# Substitutions in a nanobody against a TetR/AcrR family regulator

Our target is a TetR/AcrR family transcriptional regulator: MPPRAAPLPPEERRAAIVRATLPLLEEHGTEVSTKQIAEAAGVAEGTIFRAFGSKDALIEAAFAAAMDTTDLIRALEGIDRSLPLRERMVAAVEVGQRRLRGVFRLMVALRLRRPPDLKPSPLEEARRKRESDLANAAFADLLRPDADQLRFPPEEVVRRIGLITFSATHPLISGGQVLSAEEIVDFALDGVRQRDSERPAAQEIAEFARGGPGNHDSGDA

Our starting binder is a 118-residue nanobody: EVQLVESGGGVVQPGRSLRLSCAASGFTISSLSMHWVRQAPGKGLEWIGNILSSGTTEYNPSLKSLVTISRDDSTNTLYLQMNSLRAEDTAIYYCARSFLNLILYNYWGKGTLVTVSS

A model of the two together, with the target as the first chain:
Amino acid sequence: MPPRAAPLPPEERRAAIVRATLPLLEEHGTEVSTKQIAEAAGVAEGTIFRAFGSKDALIEAAFAAAMDTTDLIRALEGIDRSLPLRERMVAAVEVGQRRLRGVFRLMVALRLRRPPDLKPSPLEEARRKRESDLANAAFADLLRPDADQLRFPPEEVVRRIGLITFSATHPLISGGQVLSAEEIVDFALDGVRQRDSERPAAQEIAEFARGGPGNHDSGDA
Amino acid sequence: EVQLVESGGGVVQPGRSLRLSCAASGFTISSLSMHWVRQAPGKGLEWIGNILSSGTTEYNPSLKSLVTISRDDSTNTLYLQMNSLRAEDTAIYYCARSFLNLILYNYWGKGTLVTVSS
Repeated sequence: MPPRAAPLPPEERRAAIVRATLPLLEEHGTEVSTKQIAEAAGVAEGTIFRAFGSKDALIEAAFAAAMDTTDLIRALEGIDRSLPLRERMVAAVEVGQRRLRGVFRLMVALRLRRPPDLKPSPLEEARRKRESDLANAAFADLLRPDADQLRFPPEEVVRRIGLITFSATHPLISGGQVLSAEEIVDFALDGVRQRDSERPAAQEIAEFARGGPGNHDSGDA
Repeated sequence: EVQLVESGGGVVQPGRSLRLSCAASGFTISSLSMHWVRQAPGKGLEWIGNILSSGTTEYNPSLKSLVTISRDDSTNTLYLQMNSLRAEDTAIYYCARSFLNLILYNYWGKGTLVTVSS
């Protein structure tokens, strides 16, 4: 009989319970029972109350974990940098979409709505900007080795892709027509890819000859 | 069934103070974030501030020196203390329930009217 492993530290146990709770919240909303959570987490129901104090506190902690950008940034940093540019962009958008879908599903499950005339507070806006800047910096670092393939700095490319990704993933804004990461990246690349007429060689030739290349360049193959 | 019931509104003279209450039932008020929001006649909603599960408070910068949010966990009640009331503070005051510091709400009270008249 193997020896019993030491109990998880309190923070690791709390994290494990939160991870088990997230899918249940997405499915049942606030009607999920502490018994269901305990069964999914593999713990006694009393353990939930000792760790969190209440079901509401656990739901708060689960929502905080879903909103935390640390995991998003770590996932972006873990993308294989040897992949071609397009594939790195697709992987990054997929990471962002998974987080967005999880957050949107939780907001729906928890019945959270912004009142029509109420804007985010300055403090909420500042936090959102800081978190967005960190995630965007991690994404831009994925593009930087191939910046010469882009018409704009990597930071601007990421900003534009982020706008498309949010809108194309949001269940209401997209009108239920959610785009895949591939669709988003392929659409965005056509708008940010370096154009032949803007290449230094083509520009130098155009100045000398007073025109760009007249031949058709098919890159479809 | 989550319920939020505001009380303590009424007519007050400018310069006076007033404390509003929000009695909560169906959940533990200290486990998540609670917010105060107001709506002046003919205007949009204005966020006043919140108290997080940690007890940390945050306020609309334009109101920060005039208001204090607190809660009493033993009575499951949220409070809004308002000082140096002005005519522009005339509004319906609502408490609302959220998570974290987000201005996204899943439950609202019915509101309590405060009228500041000179």

The site has a helical face, where hydrophobic target residues Ile59, Phe63 and Met67 lie beside acidic Asp56 and Glu60, and a long loop beginning at Arg111. The binder's CDR3 spans both, CDR1 sits by Asp56, and the framework meets the loop around Pro115 and Leu118. Numbering is sequential along each chain, without an antibody scheme. Every structure and outcome here is a computed prediction, untested by experiment.

1. With the starting sequence as our baseline, p.Ser31Ala in CDR1 raises predicted affinity. The binder gives up a hydrogen bond to target Ser54 but still rests against Asp56 and Ala57. Perhaps that bond does not repay the cost of taking the hydroxyl out of water. This candidate becomes the parent sequence, the best design so far, on which we build.

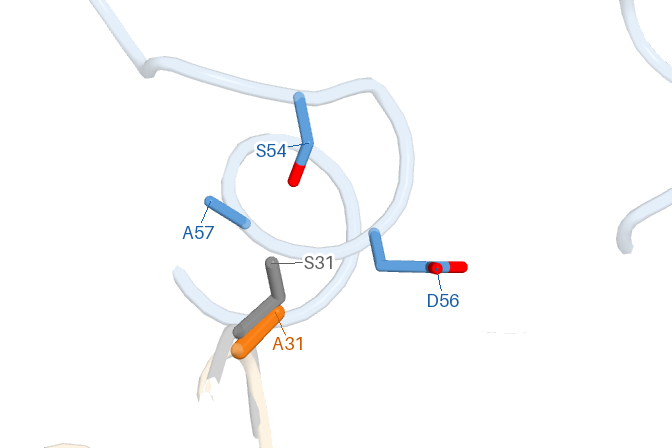
Here is p.Ser31Ala, with the old side chain gray, the new one orange, and target Ser54, Asp56 and Ala57 blue. These views use one predicted model apiece and draw its polar contacts as dashes; the description keeps to bonds found in a majority of the models.

2. Once p.Tyr105Phe and p.Tyr107Gln are in CDR3, affinity is expected to be higher. Binder Phe105 keeps the backbone hydrogen bond with target Arg113 and the contact with Pro115, and adds Leu118. Framework Leu45 gains a backbone hydrogen bond to target Asp117. Binder position 107 has no lasting contact before or after, but we cannot divide the credit. Both substitutions carry forward.

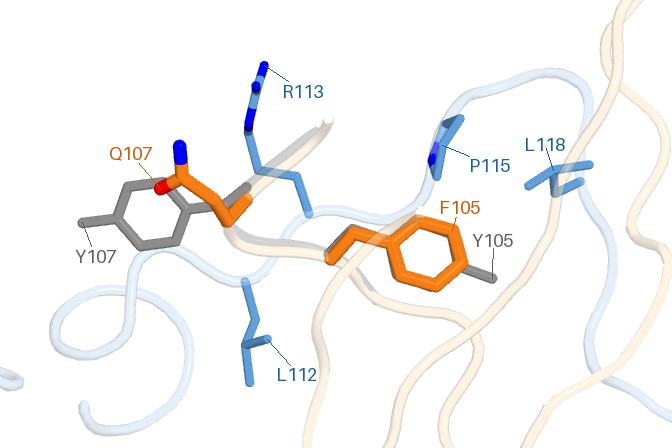
We see p.Tyr105Phe and p.Tyr107Gln with target Leu112, Arg113, Pro115 and Leu118.

3. Modelled affinity after p.Phe27Asn in CDR1 and p.Phe99Leu in CDR3 stands below that of the parent sequence. Binder Asn27 hydrogen-bonds to target Asp56, which also gains a salt bridge with binder Arg97 but loses its bond to Thr28. The smaller Leu99 no longer reaches target Ile59 or Leu112. The new polar contacts may not make up for that lost hydrophobic coverage.

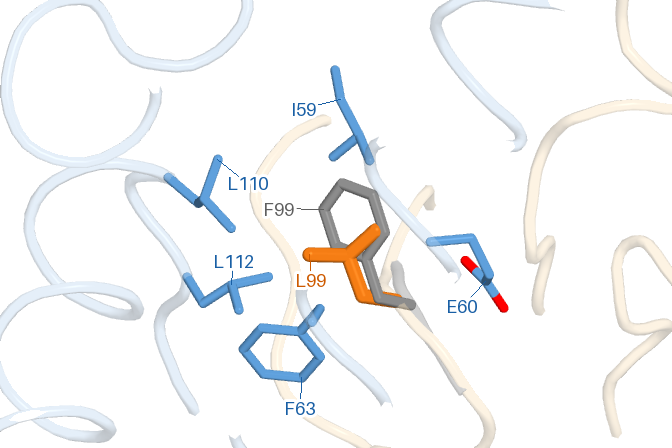
Position 99 carries p.Phe99Leu, shown with target Ile59, Glu60, Phe63, Leu110 and Leu112.

4. For the candidate carrying p.Ala31Ser and p.Phe105Tyr, predicted affinity decreases. These reversions restore binder Ser31's hydrogen bond to target Ser54, while binder Thr28 and Leu45 lose their backbone bonds. Notice that Tyr105 now touches target Leu118 too, so that contact does not require phenylalanine. Only Gln107 still differs from the start, so it cannot account for the earlier gains alone.

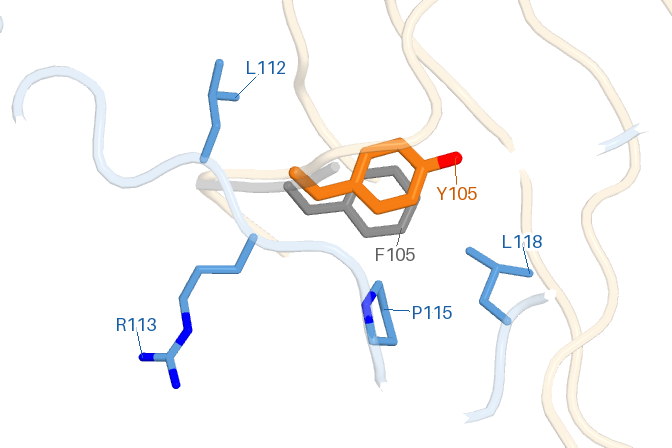
This view shows p.Phe105Tyr with target Leu112, Arg113, Pro115 and Leu118.

5. The affinity prediction for p.Leu100Met with p.Phe105Gln, both in CDR3, is a steep decline from the parent sequence. This candidate cannot be placed reliably on the target. In the parent, Leu100 lies against target Phe63, Ala64 and Met67, and Phe105 against Pro115 and Leu118. A more flexible methionine or a polar glutamine could disturb those nonpolar contacts.

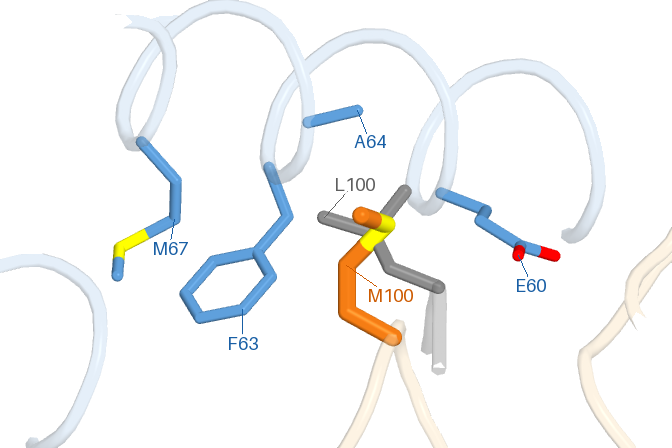
Target Glu60, Phe63, Ala64 and Met67 are drawn with p.Leu100Met.

6. Against the parent sequence, p.Leu104Asp in CDR3 sharply lowers computed affinity. Leucine nestles among target Met107, Leu112, Arg113 and Arg114, whereas aspartate only grazes Arg111 and Leu112. The binder shifts, and framework Val37 and Leu45 lose target Leu118. Despite all those arginines, this spot appears to want hydrophobic bulk more than a negative charge.

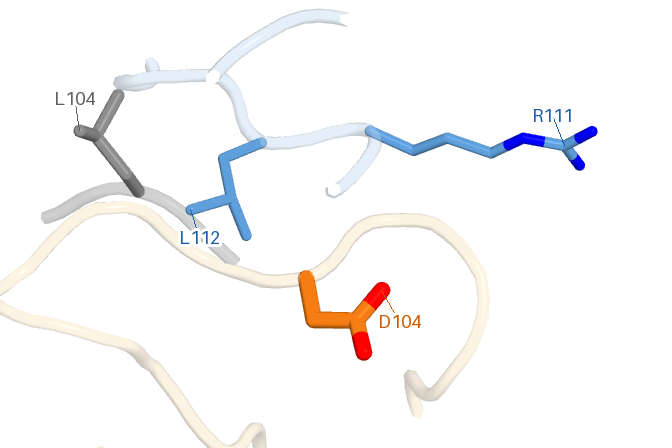
With the old binder laid onto the new pose, p.Leu104Asp appears with target Arg111 and Leu112.

7. Once p.Phe99Lys and p.Leu102Lys are in CDR3, expected affinity is far lower. No trustworthy bound arrangement emerges, so we have only the old contacts to reason from. Both original side chains touch target Phe63, and burying charges there is probably costly, even with target Glu60 and Glu124 nearby.

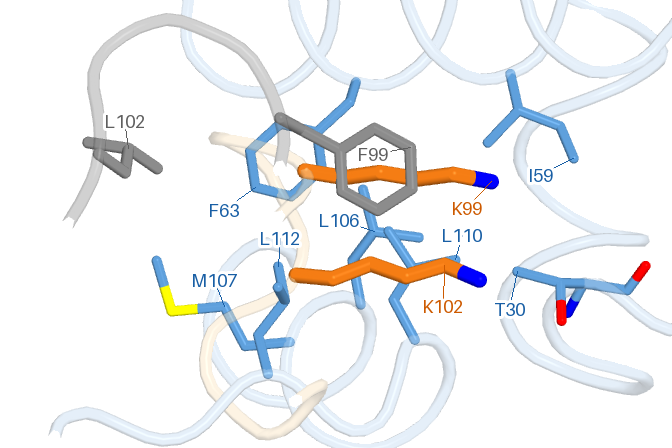
Laid onto the earlier pose, p.Phe99Lys and p.Leu102Lys appear with target residues including Ile59, Phe63, Met107, Leu110 and Leu112.

8. Predicted affinity after p.Thr28Gly and p.Ala31Met in CDR1 stands far below that of the parent sequence. Binder position 28 loses its backbone hydrogen bond to target Asp56. Met31 merely skims target Ser54, Asp56, Ala57 and Glu60, without alanine's close fit. Glycine may loosen the loop, methionine may be too long, or both.

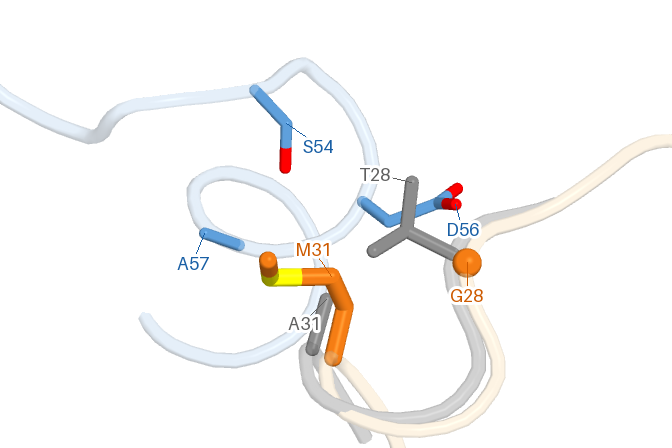
We see p.Thr28Gly and p.Ala31Met with target Ser54, Asp56 and Ala57.

9. The p.Ser53Ala candidate's modelled affinity is roughly maintained. Either side chain at this CDR2 position only brushes target Glu60, so the hydroxyl seems to contribute little. The parent sequence keeps its serine.

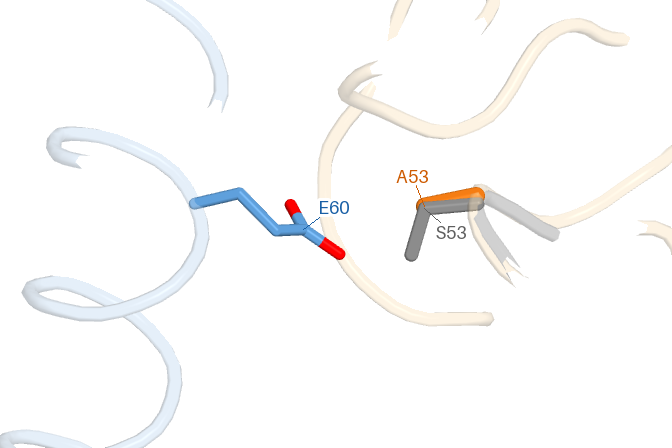
Target Glu60 is drawn with p.Ser53Ala.

10. For p.Ile103His with p.Leu104Phe in CDR3, the affinity prediction is an improvement over the parent sequence. Binder Phe104 keeps leucine's target partners, Met107, Leu112, Arg113 and Arg114. His103 leans on target Glu124, giving up isoleucine's backbone hydrogen bonds and loop contacts. Framework Val37 and Trp47 lose contacts too, but Leu45 now bonds backbone to backbone with target Asp117 and Lys119. That pairing, or the broader aromatic surface at 104, may explain the gain, though neither substitution is tested alone. Both enter the parent sequence.

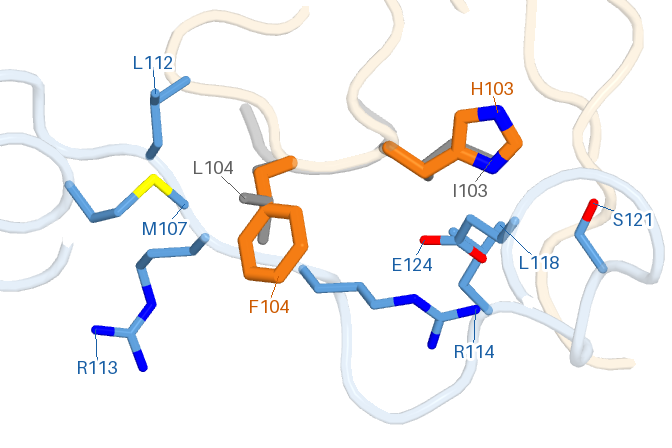
Here are p.Ile103His and p.Leu104Phe with target Met107, Leu112, Arg113, Arg114, Leu118, Ser121 and Glu124.

11. With this new parent sequence as the baseline, p.Thr28Asp in CDR1 greatly lowers predicted affinity. The backbone hydrogen bond to target Asp56 disappears, and binder Asp28 finds no stable partner. Repulsion between the carboxylates is a plausible cause. New contacts from binder Leu32, Glu58 and Phe105 do not compensate.

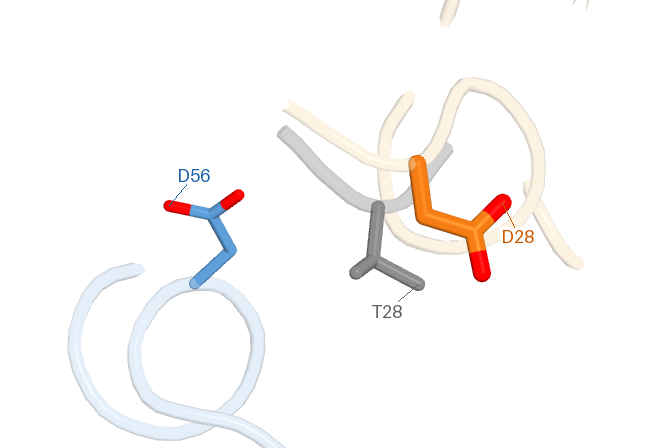
This view shows p.Thr28Asp with target Asp56.

12. Once p.Thr28Gln in CDR1 and p.Asn101Leu in CDR3 are present, computed affinity is much lower. Neutral Gln28 also loses the bond to target Asp56, so charge cannot be the whole story at this position. Binder Leu101 leaves target Arg127 and scarcely reaches Glu124, while its neighbour Leu100 loses its backbone bond to target Glu60 and its contact with Met67. Either substitution could be responsible.

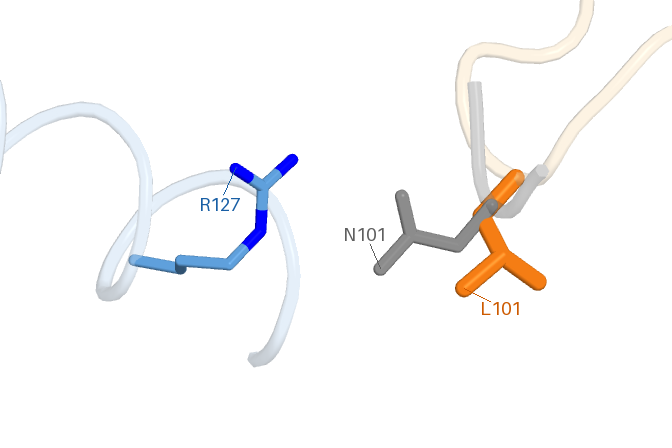
Target Arg127 is drawn with p.Asn101Leu.

13. Expected affinity after p.Phe99Asn in CDR3 stands far below that of the parent sequence. The binder has no dependable placement on the target. A small polar amide presumably cannot replace a ring that bridges target Ile59, Glu60 and Phe63 to Leu110 and Leu112. This single substitution is our clearest evidence that Phe99 matters.

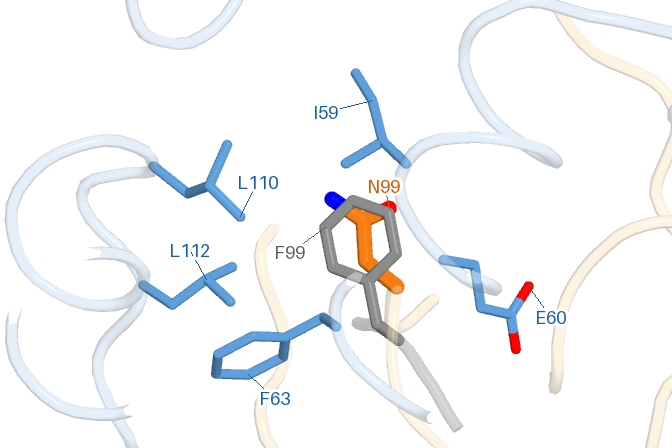
We see p.Phe99Asn with target Ile59, Glu60, Phe63, Leu110 and Leu112.

14. For the candidate with p.Leu32Lys in CDR1 and p.His103Tyr in CDR3, modelled affinity decreases steeply. Binder Lys32 forms a salt bridge with target Glu60, and Tyr103 makes a backbone hydrogen bond to target Arg114 while touching Leu118 and Ser121. But the whole binder moves: Ala31 leaves target Asp56 and Ala57, and Leu45 loses its backbone pairing with target Asp117, which now lies near the like-charged binder Glu46. The local gains seem to cost the wider fit.

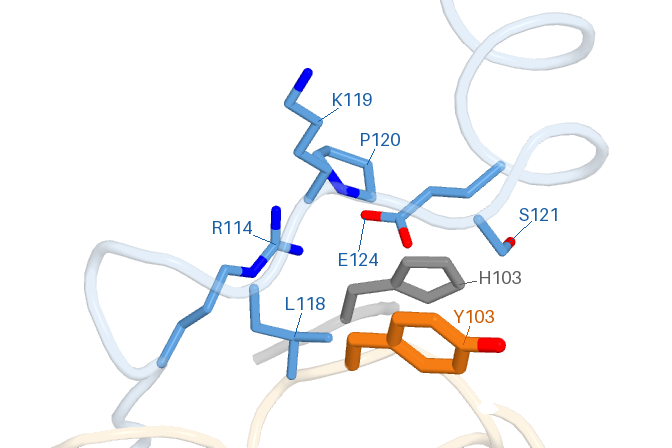
Here is p.His103Tyr with target Arg114, Leu118, Lys119, Pro120, Ser121 and Glu124.

15. The affinity prediction for p.Ala31Met in CDR1 with p.Leu102Phe in CDR3 is a decline from the parent sequence. Binder Met31 again makes only glancing contacts. Phe102 keeps target Phe63 and adds Met67 and Arg127, but binder Leu100 loses Phe63 and Met67. The larger ring may simply displace its neighbour, although we cannot separate its effect from the methionine's.

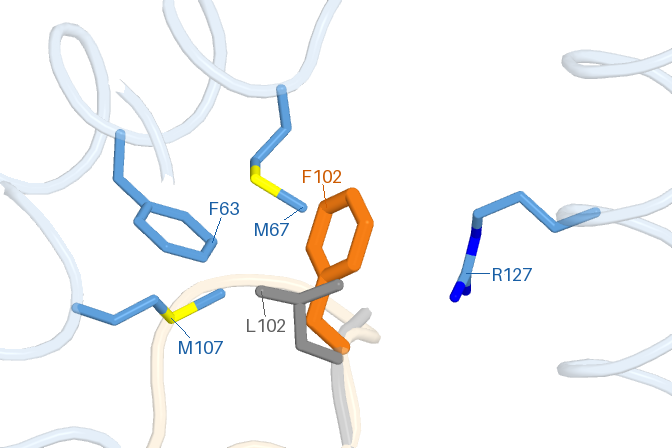
This view shows p.Leu102Phe with target Phe63, Met67, Met107 and Arg127.

The best design overall is candidate 10, which carries p.Ser31Ala, p.Ile103His, p.Leu104Phe, p.Tyr105Phe and p.Tyr107Gln. Its predicted affinity is far above that of the start, and its interface is modelled with confidence.

Here is its sequence: EVQLVESGGGVVQPGRSLRLSCAASGFTISALSMHWVRQAPGKGLEWIGNILSSGTTEYNPSLKSLVTISRDDSTNTLYLQMNSLRAEDTAIYYCARSFLNLHFFNQWGKGTLVTVSS

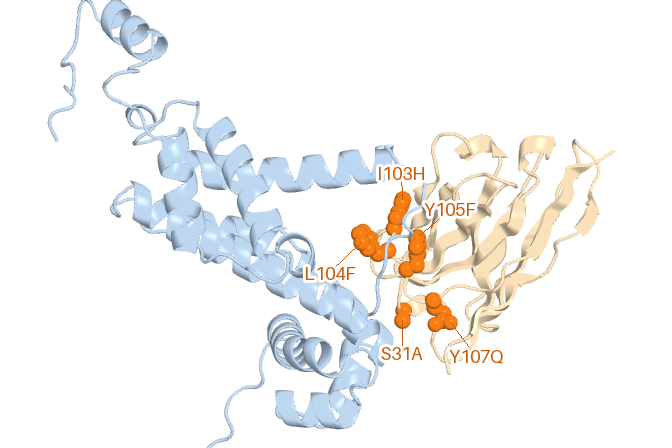
The whole complex shows the target pale blue, the binder pale orange, and side chains that differ from the start as orange spheres.

So what does this target want? The predictions favor a hydrophobic CDR3, with phenylalanine at binder position 99 and leucines at 100 and 102 gathered around target Phe63. Along the target loop, they favor nonpolar bulk at binder positions 104 and 105. Phenylalanine occupies both in the best design, although those changes arrive together with His103 and Gln107. Framework Leu45 supports this side through backbone pairing.

In CDR1, the predictions favor a small alanine at 31 and threonine at 28, where every replacement tried loses the backbone bond to target Asp56. They argue against charged or polar side chains at binder positions 99 and 104 and, less certainly, against extra bulk at 31 or 102. They also caution against gaining a salt bridge or hydrogen bond at the expense of the surrounding fit.